# A nanobody on a DUF433 domain, one replacement at a time

The target is a DUF433 domain-containing protein from the bacterium Phaeodactylibacter sp.; DUF stands for "domain of unknown function". The binder is a nanobody, a single antibody domain that reaches its target mainly through three loops, CDR1, CDR2 and CDR3. Every structure and every outcome here is computed: no laboratory affinity measurement supports any of them.

Target sequence: MVNTLDSRIVVDENITSGKARIADTRITVKAIAIRHELLGHSAEEIASDYGLSLADIYTALAYYYTYKGEIEASIKEEEVLVQKLKKEIPSKLK

Starting nanobody: QVQLQESGGGLVQPGGSLRLSCAASGSTSSIKSMGWYRQVPGKERELVATILDESLELFADSARGRFTISRGNAKNTVYLQMNNLKPEDTAVYYCWSYSLGRGPYETWGQGTQVTVSS

Here is the predicted structure of the unmutated complex.
């Protein structure tokens, strides 16, 4: 269940082409999901890189898992690109 | 079909800064990523920085902390701001784009020389 934290995720057709994003930023749920799920970046690293709180990152990931079908379809359209970038900029996984 | 036009290269002293620009034209709505590669003679092109979608900025370790990548208002232009330049940054810098038309394809600019020397 998404309660008071869902207000941190916004959709506006005029911003980021209507993609779900962190409020008051242009940082999309899709970008956070790609970094965390596919590139292996930690939530802490993602938060630091974007200047966001851990709460923002975990709220975005919760949104992603709740509406996974739509966002994952968008990611799959770019799967070849993501795999290319993963090889060229290796994950800093431990 | 996408065409890329680079500008902003040149000669700069160590510690200096340069800003590269790349403008895309043609089938720009199919572009999924834009970025920069560089090539030193005798070596393979290597990724420097890229933007995927609108907010996923990725950097090679050699560029992290010194370079930033940004997109222009119309999304068809990408900029590479290079600060604290070092002689090892000397290379031909190529604008690159990745598009999804009927299938995936890459487009490369003509290249712009960056030379860091005293």
């Amino acid at each position: 269940m998404v309660n008071t934290l869902d207000s941190r995720i916004v959709v506006d057709e005029n911003i980021t082409s209507g993609k779900a994003r962190i409020a008051d930023t242009r940082i999309t749920v899709k970008a956070i999901a790609i970094r965390h799920e596919l590139l292996g970046h930690s939530a802490e690293e993602i938060a630091s890189d974007y200047g966001l709180s851990l709460a923002d990152i975990y709220t975005a990931l919760a949104y992603y898992y709740t509406y996974k079908g739509e966002i994952e379809a968008s990611i799959k359209e770019e799967e070849v690109l993501v795999q290319k970038l993963k090889k060229e900029i290796p994950s800093k996984l431990k | 079909q996408v065409q890329l036009q680079e500008s902003g290269g040149g000669l700069v002293q160590p510690g200096g800064s340069l800003r590269l620009s790349c403008a895309a034209s043609g089938s720009t709505s199919s572009i999924k990523s834009m970025g920069w590669y560089r090539q030193v003679p005798g070596k393979e092109r290597e990724l420097v920085a890229t933007i995927l979608d609108e907010s996923l900025e990725l950097f090679a370790d050699s560029a992290r902390g010194r370079f930033t990548i940004s997109r222009g208002n119309a999304k068809n232009t990408v900029y590479l701001q290079m600060n604290n330049l070092k002689p090892e940054d000397t290379a031909v810098y190529y604008c690159w784009s990745y598009s999804l038309g009927r299938g995936p394809y890459e487009t490369w600019g003509q290249g712009t020389q960056v030379t860091v020397s005293s």

Residues are numbered sequentially along each chain, so the nanobody numbers follow no antibody scheme.

The target's site is greasy in the middle and charged around it. Target residues I34, L39, L81 and L85 sit on helices and I89 in a loop, together offering nonpolar surface. Around them lie charged target residues, among them R26, R35, K84, E88 and K92. In the starting model, the binder's CDR2 covers much of this surface: L52 touches L81, L56 meets I34 and R35, and L58 reaches L39, L85 and I89. From CDR3, W96 and Y98 rest on L81, while E106 forms a salt bridge with K84.

Each round tests one replacement on the incumbent, the best design so far. A replacement is kept only if it is predicted to improve on the incumbent; otherwise the next round begins from the same incumbent as before.

## S55→I

S55 sits in the binder's CDR2. It touches target I27, its side chain hydrogen-bonds to the backbone of T28, and its own backbone hydrogen-bonds to Y50. What happens if this small polar residue becomes a greasy, branched isoleucine?

The replacement is predicted to bind better, and it becomes the incumbent. I55 still lies against I27, but both hydrogen bonds disappear from the model, as does a salt bridge between binder D53 and target K19. A likely reason is that the larger nonpolar side chain suits I27 well enough to outweigh those losses.

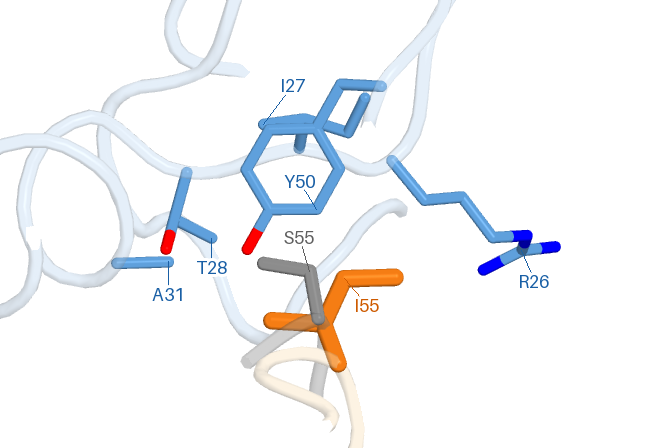
S55→I in close-up, with the old side chain in gray, the new one in orange and target residues R26, I27, T28, A31 and Y50 in blue. Each close-up shows one of several predicted models, with close polar atoms joined by dashes; the description keeps to bonds found in a majority of the models.

## I55→G

The incumbent's I55 rests on target I27. Glycine has no side chain beyond a hydrogen. How much does the site depend on what is removed?

A great deal, by this prediction: the replacement is computed to be strongly unfavorable. G55 keeps only a marginal contact with Y50, and the salt bridge between binder D53 and target K30 is lost too. Losing the nonpolar side chain that covered I27 probably accounts for much of the drop.

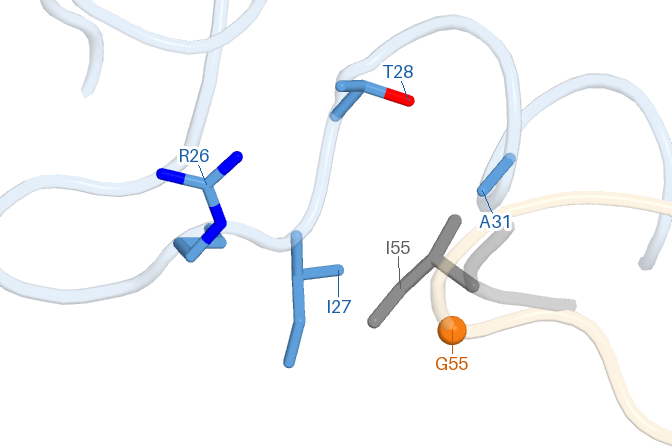
I55→G in close-up, with target residues R26, I27, T28 and A31.

## L56→I

Next door in CDR2, L56 lies against target A31, I34 and R35. Isoleucine has the same number of carbons but branches closer to the backbone. Can so small a change in shape matter?

It is predicted to bind far better, and I56 joins I55 in the incumbent. I56 touches the same three target residues as before. The visible gain is at its neighbor, where I55 now contacts Y50 and forms a backbone hydrogen bond to it. The new shape may let this stretch of CDR2 settle better, though the contacts alone hardly explain so large an effect.

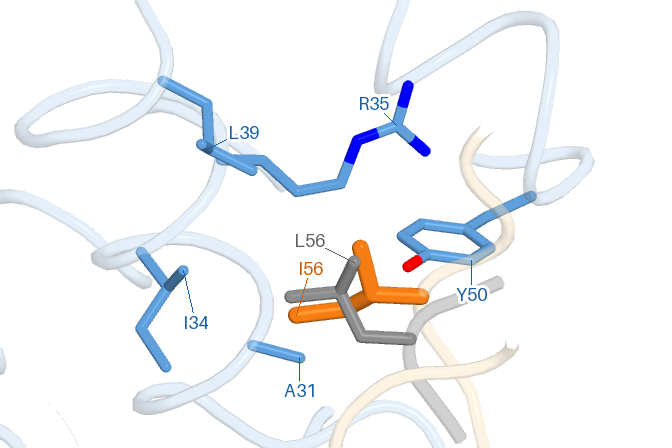
L56→I in close-up, with target residues A31, I34, R35, L39 and Y50.

## I56→K

I56 now covers A31, I34 and R35 on the target. Lysine is long and flexible, and ends in a positive charge. Would it find a place here?

The replacement is predicted to bind far worse. The model gives no reliable placement for K56, so no new contacts can be read. A charged side chain is probably a poor substitute for a greasy one against A31 and I34.

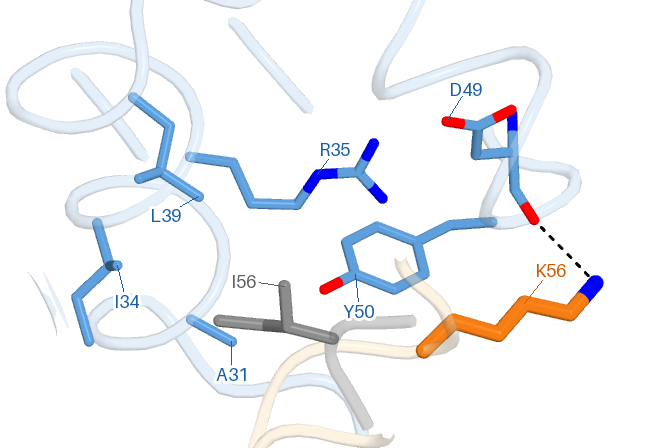
I56→K in close-up, with target residues A31, I34, R35, L39, D49 and Y50.

## F59→W

F59, at the end of CDR2, only grazes target I89. Tryptophan is also aromatic, but larger. Does a bigger ring system make more of this edge?

It is computed to be strongly unfavorable. W59 still only grazes I89. Elsewhere, binder K32 gains a salt bridge with target E78 and I55 touches A31, but Y37 loses its hydrogen bond to K84 and I55 loses its packing against Y50. The extra bulk may disturb the neighboring contacts while adding none of its own.

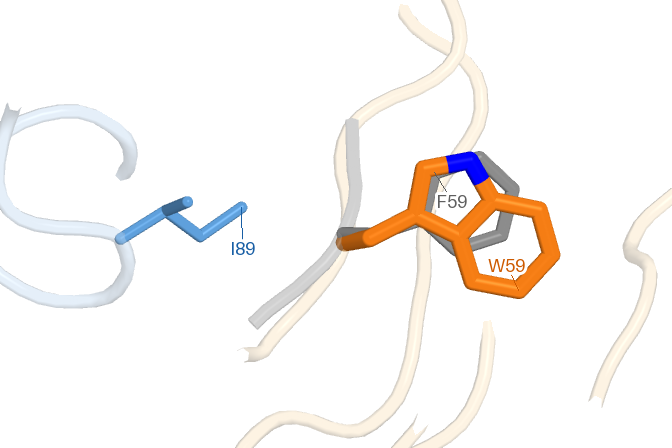
F59→W in close-up, with target residue I89.

## Y98→L

Y98 in CDR3 lays its aromatic ring on target L81. Leucine is greasy too, but smaller and not aromatic. Is any nonpolar side chain enough?

Not according to the model, which predicts far worse binding. L98 has no trustworthy position, so its contacts stay unknown. The likely loss is the broad aromatic surface that tyrosine offers L81.

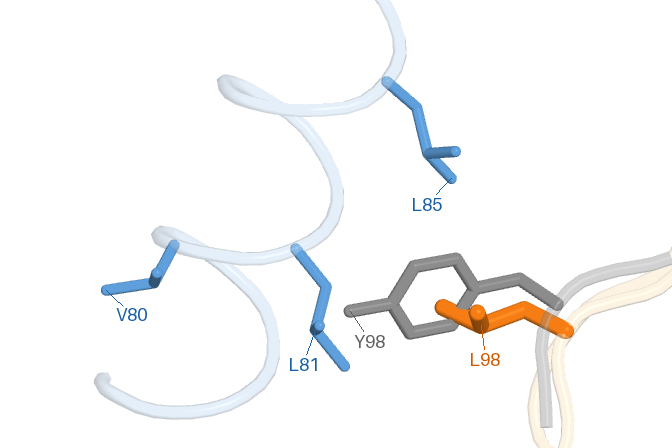
Y98→L in close-up, with target residues V80, L81 and L85.

## L52→V

L52, in CDR2, reaches both L81 and L85 on the target. Valine is just as nonpolar but shorter. Does the missing length count?

The replacement is predicted to bind far worse, and V52 is not placed with confidence. The shorter side chain may simply fill less of the space beside L81 and L85.

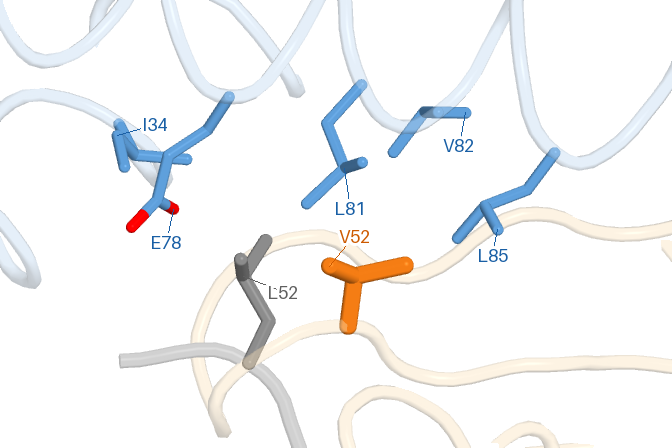
L52→V in close-up, with target residues I34, E78, L81, V82 and L85.

## D53→K

D53 in CDR2 has mixed company: a salt bridge with target K30, but also target E78, which carries the same negative charge as D53. Lysine reverses the binder's charge. Which neighbor matters more?

The prediction is far worse binding. K53 makes no steady contact with the target, and the surroundings shift: E54 now touches K30 and I55 touches R26, while L52 loses L81 and I55 loses both I27 and Y50. The simplest reading is that a positive charge gives up the attraction to K30.

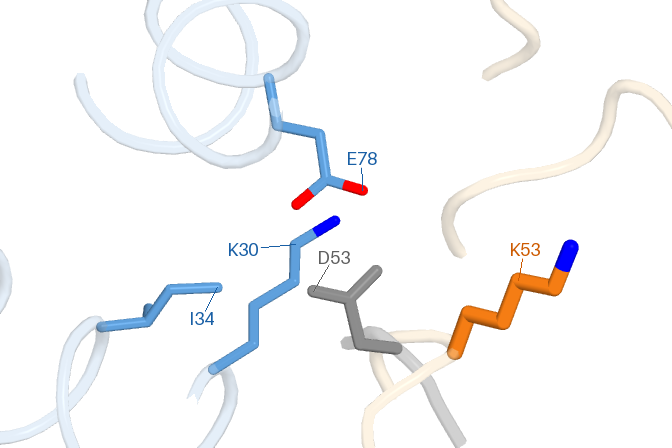
D53→K in close-up, with target residues K30, I34 and E78.

## L58→Q

L58 is in CDR2 and nestles among target L39, L85 and I89. Glutamine is similar in length but ends in a polar amide. Can it take over?

It is computed to be strongly unfavorable, with no dependable placement for Q58. A polar group is likely to be poorly matched to three nonpolar neighbors.

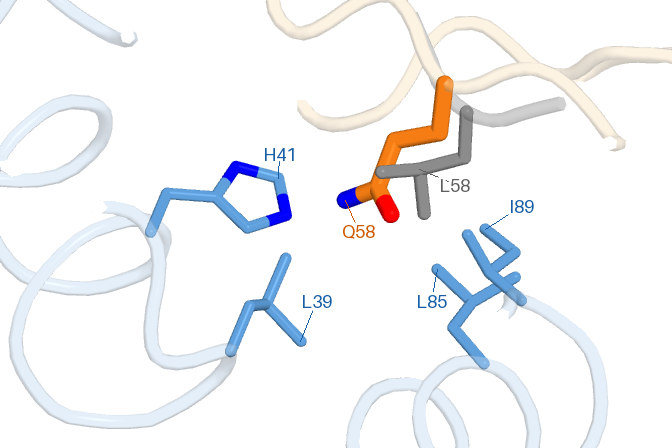
L58→Q in close-up, with target residues L39, H41, L85 and I89.

## L52→W

Back to L52 and its contacts with target L81 and L85, this time with a much larger side chain. Tryptophan could cover more surface. Would more contact mean a better design?

The contacts do multiply, yet the replacement is predicted to bind far worse. W52 touches I34, E78, L81, V82 and L85, and hydrogen-bonds to E78. Binder D53 and R64 also gain salt bridges, with target K19 and E45. Against this, I55 loses its packing on Y50 and L58 loses L85. The bulk of tryptophan may push neighboring residues out of good positions.

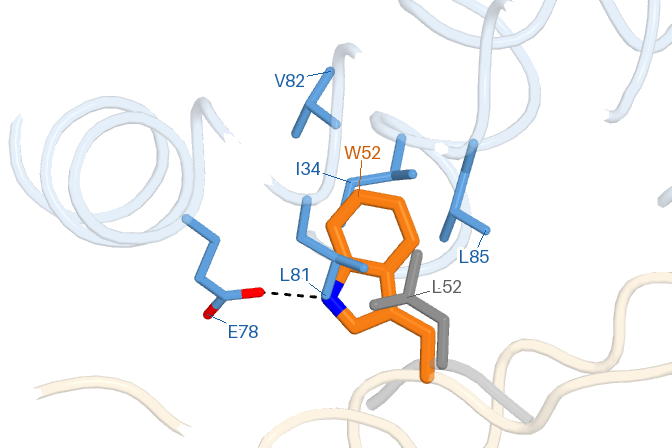
L52→W in close-up, with target residues I34, E78, L81, V82 and L85.

## I55→R

In the incumbent, I55 touches I27 and Y50 and forms a backbone hydrogen bond to Y50. Arginine is longer and positively charged. Is reach a fair trade for greasiness?

The model says no: predicted binding is far worse. R55 keeps the backbone hydrogen bond, but its side chain contacts neither I27 nor Y50, and binder L100 loses its contact with target E77. The charged side chain probably cannot replace isoleucine's nonpolar contact.

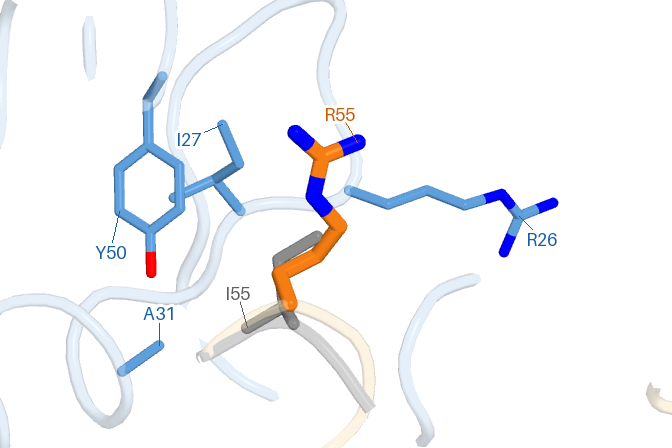
I55→R in close-up, with target residues R26, I27, A31 and Y50.

## I56→E

I56 borders target A31 and I34, but also the positive R35. Glutamate brings a negative charge. Could attraction to R35 rescue a charged residue here?

It is predicted to bind far worse, and E56 has no reliable position. Whatever R35 might offer, the loss of nonpolar contact with A31 and I34 seems to cost more.

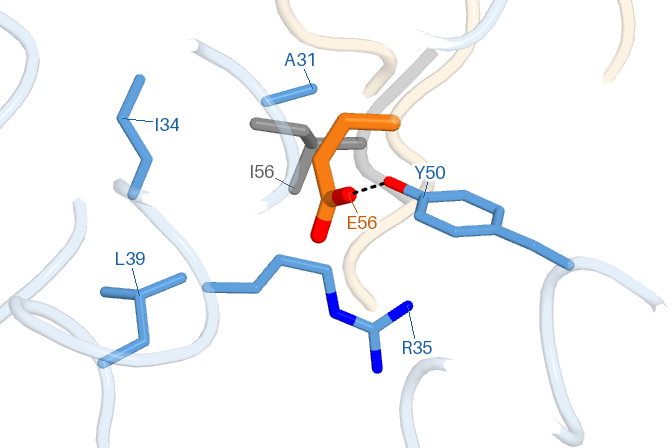
I56→E in close-up, with target residues A31, I34, R35, L39 and Y50.

## D53→I

D53 pairs with target K30 while sitting near the like-charged E78. Isoleucine removes the charge altogether, ending both the attraction and the repulsion. Is neutral and greasy an improvement?

The replacement is computed to be strongly unfavorable, and the model cannot place I53 confidently. Losing the salt bridge with K30 is the likeliest cost.

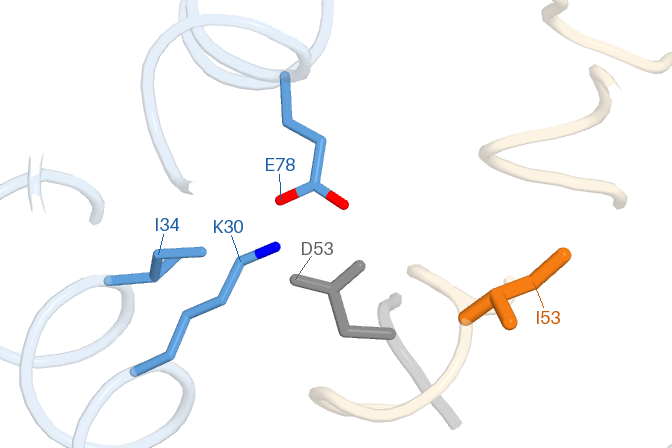
D53→I in close-up, with target residues K30, I34 and E78.

## I55→S

This replacement restores the starting design's serine at position 55, but now beside I56. I55 touches I27 and Y50, with a backbone hydrogen bond to Y50. Does serine do any better in the new setting?

It is predicted to bind far worse. S55 retains the backbone hydrogen bond to Y50 but no longer touches I27 or packs against Y50. Again, the missing nonpolar side chain is the probable cause.

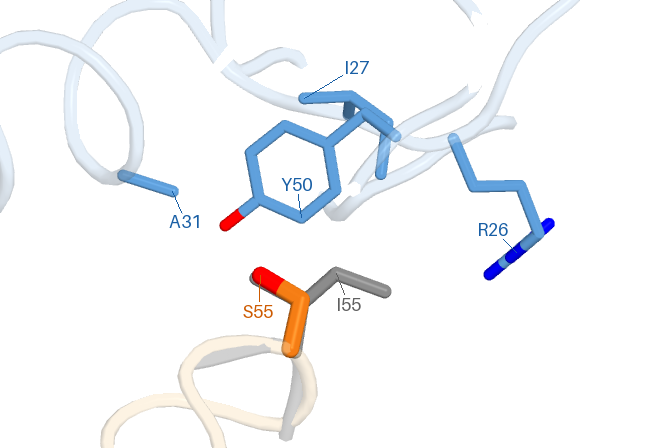
I55→S in close-up, with target residues R26, I27, A31 and Y50.

## L58→M

L58 sits among L39, L85 and I89. Methionine is nonpolar too, but unbranched and more flexible. Is greasiness all this position asks for?

The replacement is predicted to bind worse, though the drop is less severe than with glutamine. M58 touches the same three target residues, so the contacts do not explain the result; methionine's different shape may fit less snugly.

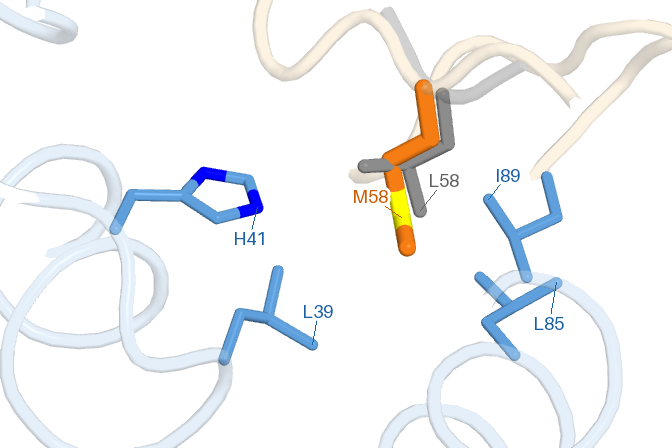
L58→M in close-up, with target residues L39, H41, L85 and I89.

## S33→Y

S33, in CDR1, makes a small contact with target L81. Tyrosine would bring a large aromatic ring to the same spot. Is there room for it?

Predicted binding is far worse, and Y33 has no dependable placement. Size is a plausible culprit, since L81 already has several binder residues around it.

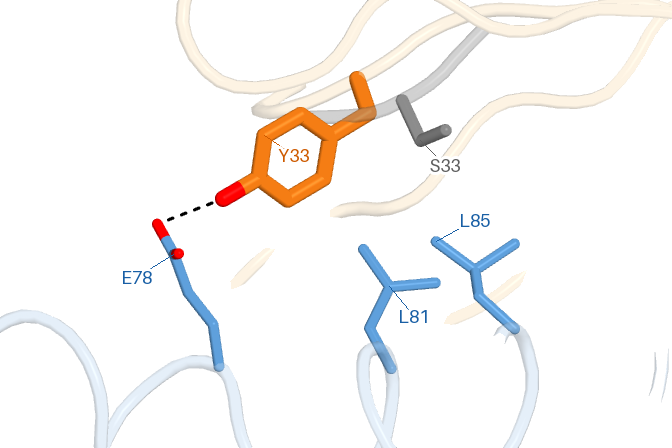
S33→Y in close-up, with target residues E78, L81 and L85.

## F59→Y

F59 grazes I89 at the edge of the site. Tyrosine keeps the ring and adds a hydroxyl group. Does that small polar addition register?

Hardly: it is predicted to bind about equally well, and the incumbent keeps F59. Y59 also just grazes I89, so the hydroxyl seems to find nothing to gain or lose.

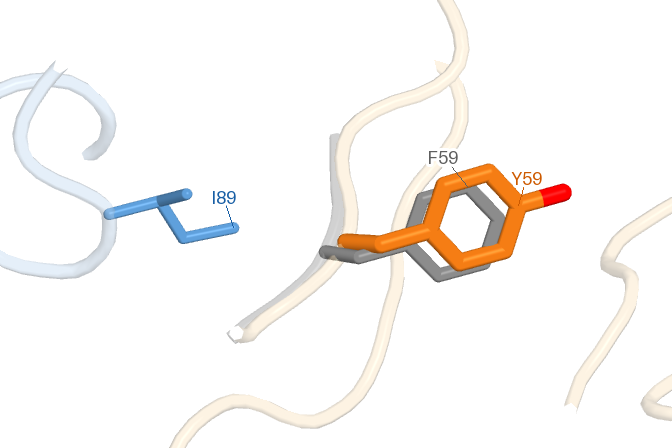
F59→Y in close-up, with target residue I89.

## Y98→P

Y98 rests its ring on target L81. Proline is compact, rigid and not aromatic. Could it hold the same contact?

It does hold it, yet the replacement is predicted to bind far worse. P98 still touches L81, and binder K32 gains a salt bridge with target E77, while D53 and I55 find new contacts at K30 and A31. However, S33 loses L81, I55 loses Y50 and L100 loses E77. Proline's lack of an aromatic ring is one likely factor.

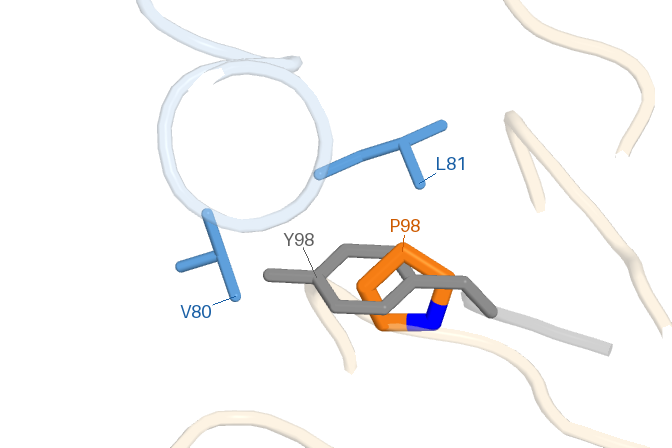
Y98→P in close-up, with target residues V80 and L81.

## D53→N

Asparagine is nearly the same size as aspartate but uncharged. D53 has its salt bridge with K30 and its uneasy neighbor E78. Does easing the repulsion pay?

The replacement is predicted to bind worse, though not as badly as lysine or isoleucine. N53 hydrogen-bonds to E78, but the salt bridge with K30 is gone. The charge attraction to K30 appears to be worth more than the new bond.

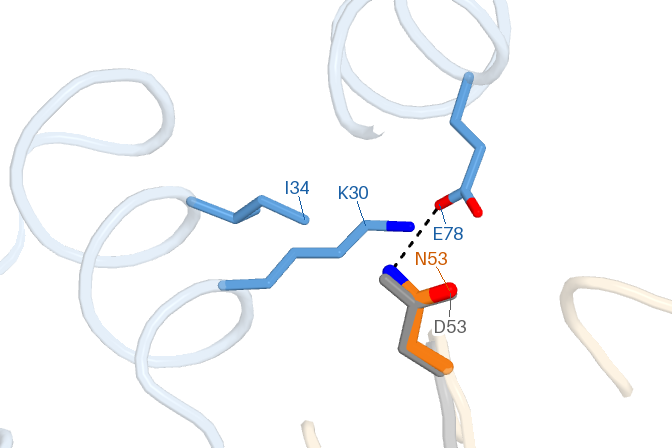
D53→N in close-up, with target residues K30, I34 and E78.

## The best design and what this target wants

The overall best is the starting nanobody with S55→I and L56→I, and it is predicted to bind far better than the start.

Final nanobody: QVQLQESGGGLVQPGGSLRLSCAASGSTSSIKSMGWYRQVPGKERELVATILDEIIELFADSARGRFTISRGNAKNTVYLQMNNLKPEDTAVYYCWSYSLGRGPYETWGQGTQVTVSS

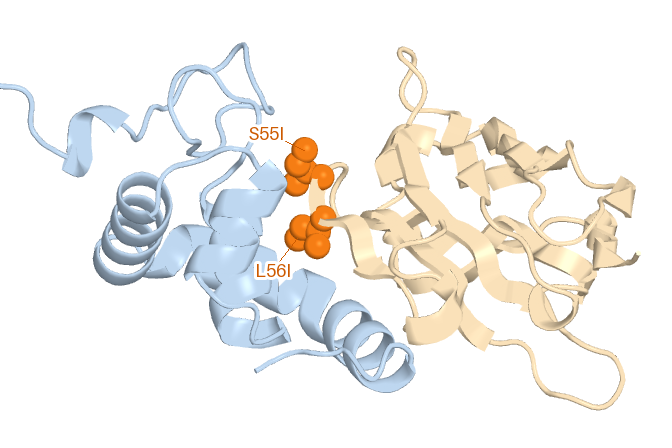
The whole final complex, with the target in pale blue, the binder in pale orange and the side chains that differ from the start as orange spheres.

The predictions favor a CDR2 that presents well-fitted nonpolar side chains. Position 55 wants isoleucine against I27 and Y50; glycine, serine and arginine all do far worse there. Position 56 wants isoleucine over A31 and I34, with leucine clearly behind and either charge unfavorable. Position 58 wants leucine among L39, L85 and I89: polar glutamine fares badly, and even methionine falls short. Position 52 also wants leucine beside L81 and L85, since valine and tryptophan, one smaller and one larger, are both predicted to bind far worse.

Position 53 wants a negative charge facing K30, despite the nearby E78. In CDR3, position 98 favors tyrosine on L81 over leucine or proline. Position 33 does better with small serine than with tyrosine, and position 59 accepts phenylalanine or tyrosine but not tryptophan. W96 and E106, which meet L81 and K84, look useful in the model but are never varied, so their importance remains untested.

What to avoid, then, is charge or polarity in the greasy center, loss of the negative charge near K30, and bulk added for its own sake. The tryptophan at position 52 gains contacts and still does far worse: fit appears to matter more than the number of neighbors touched.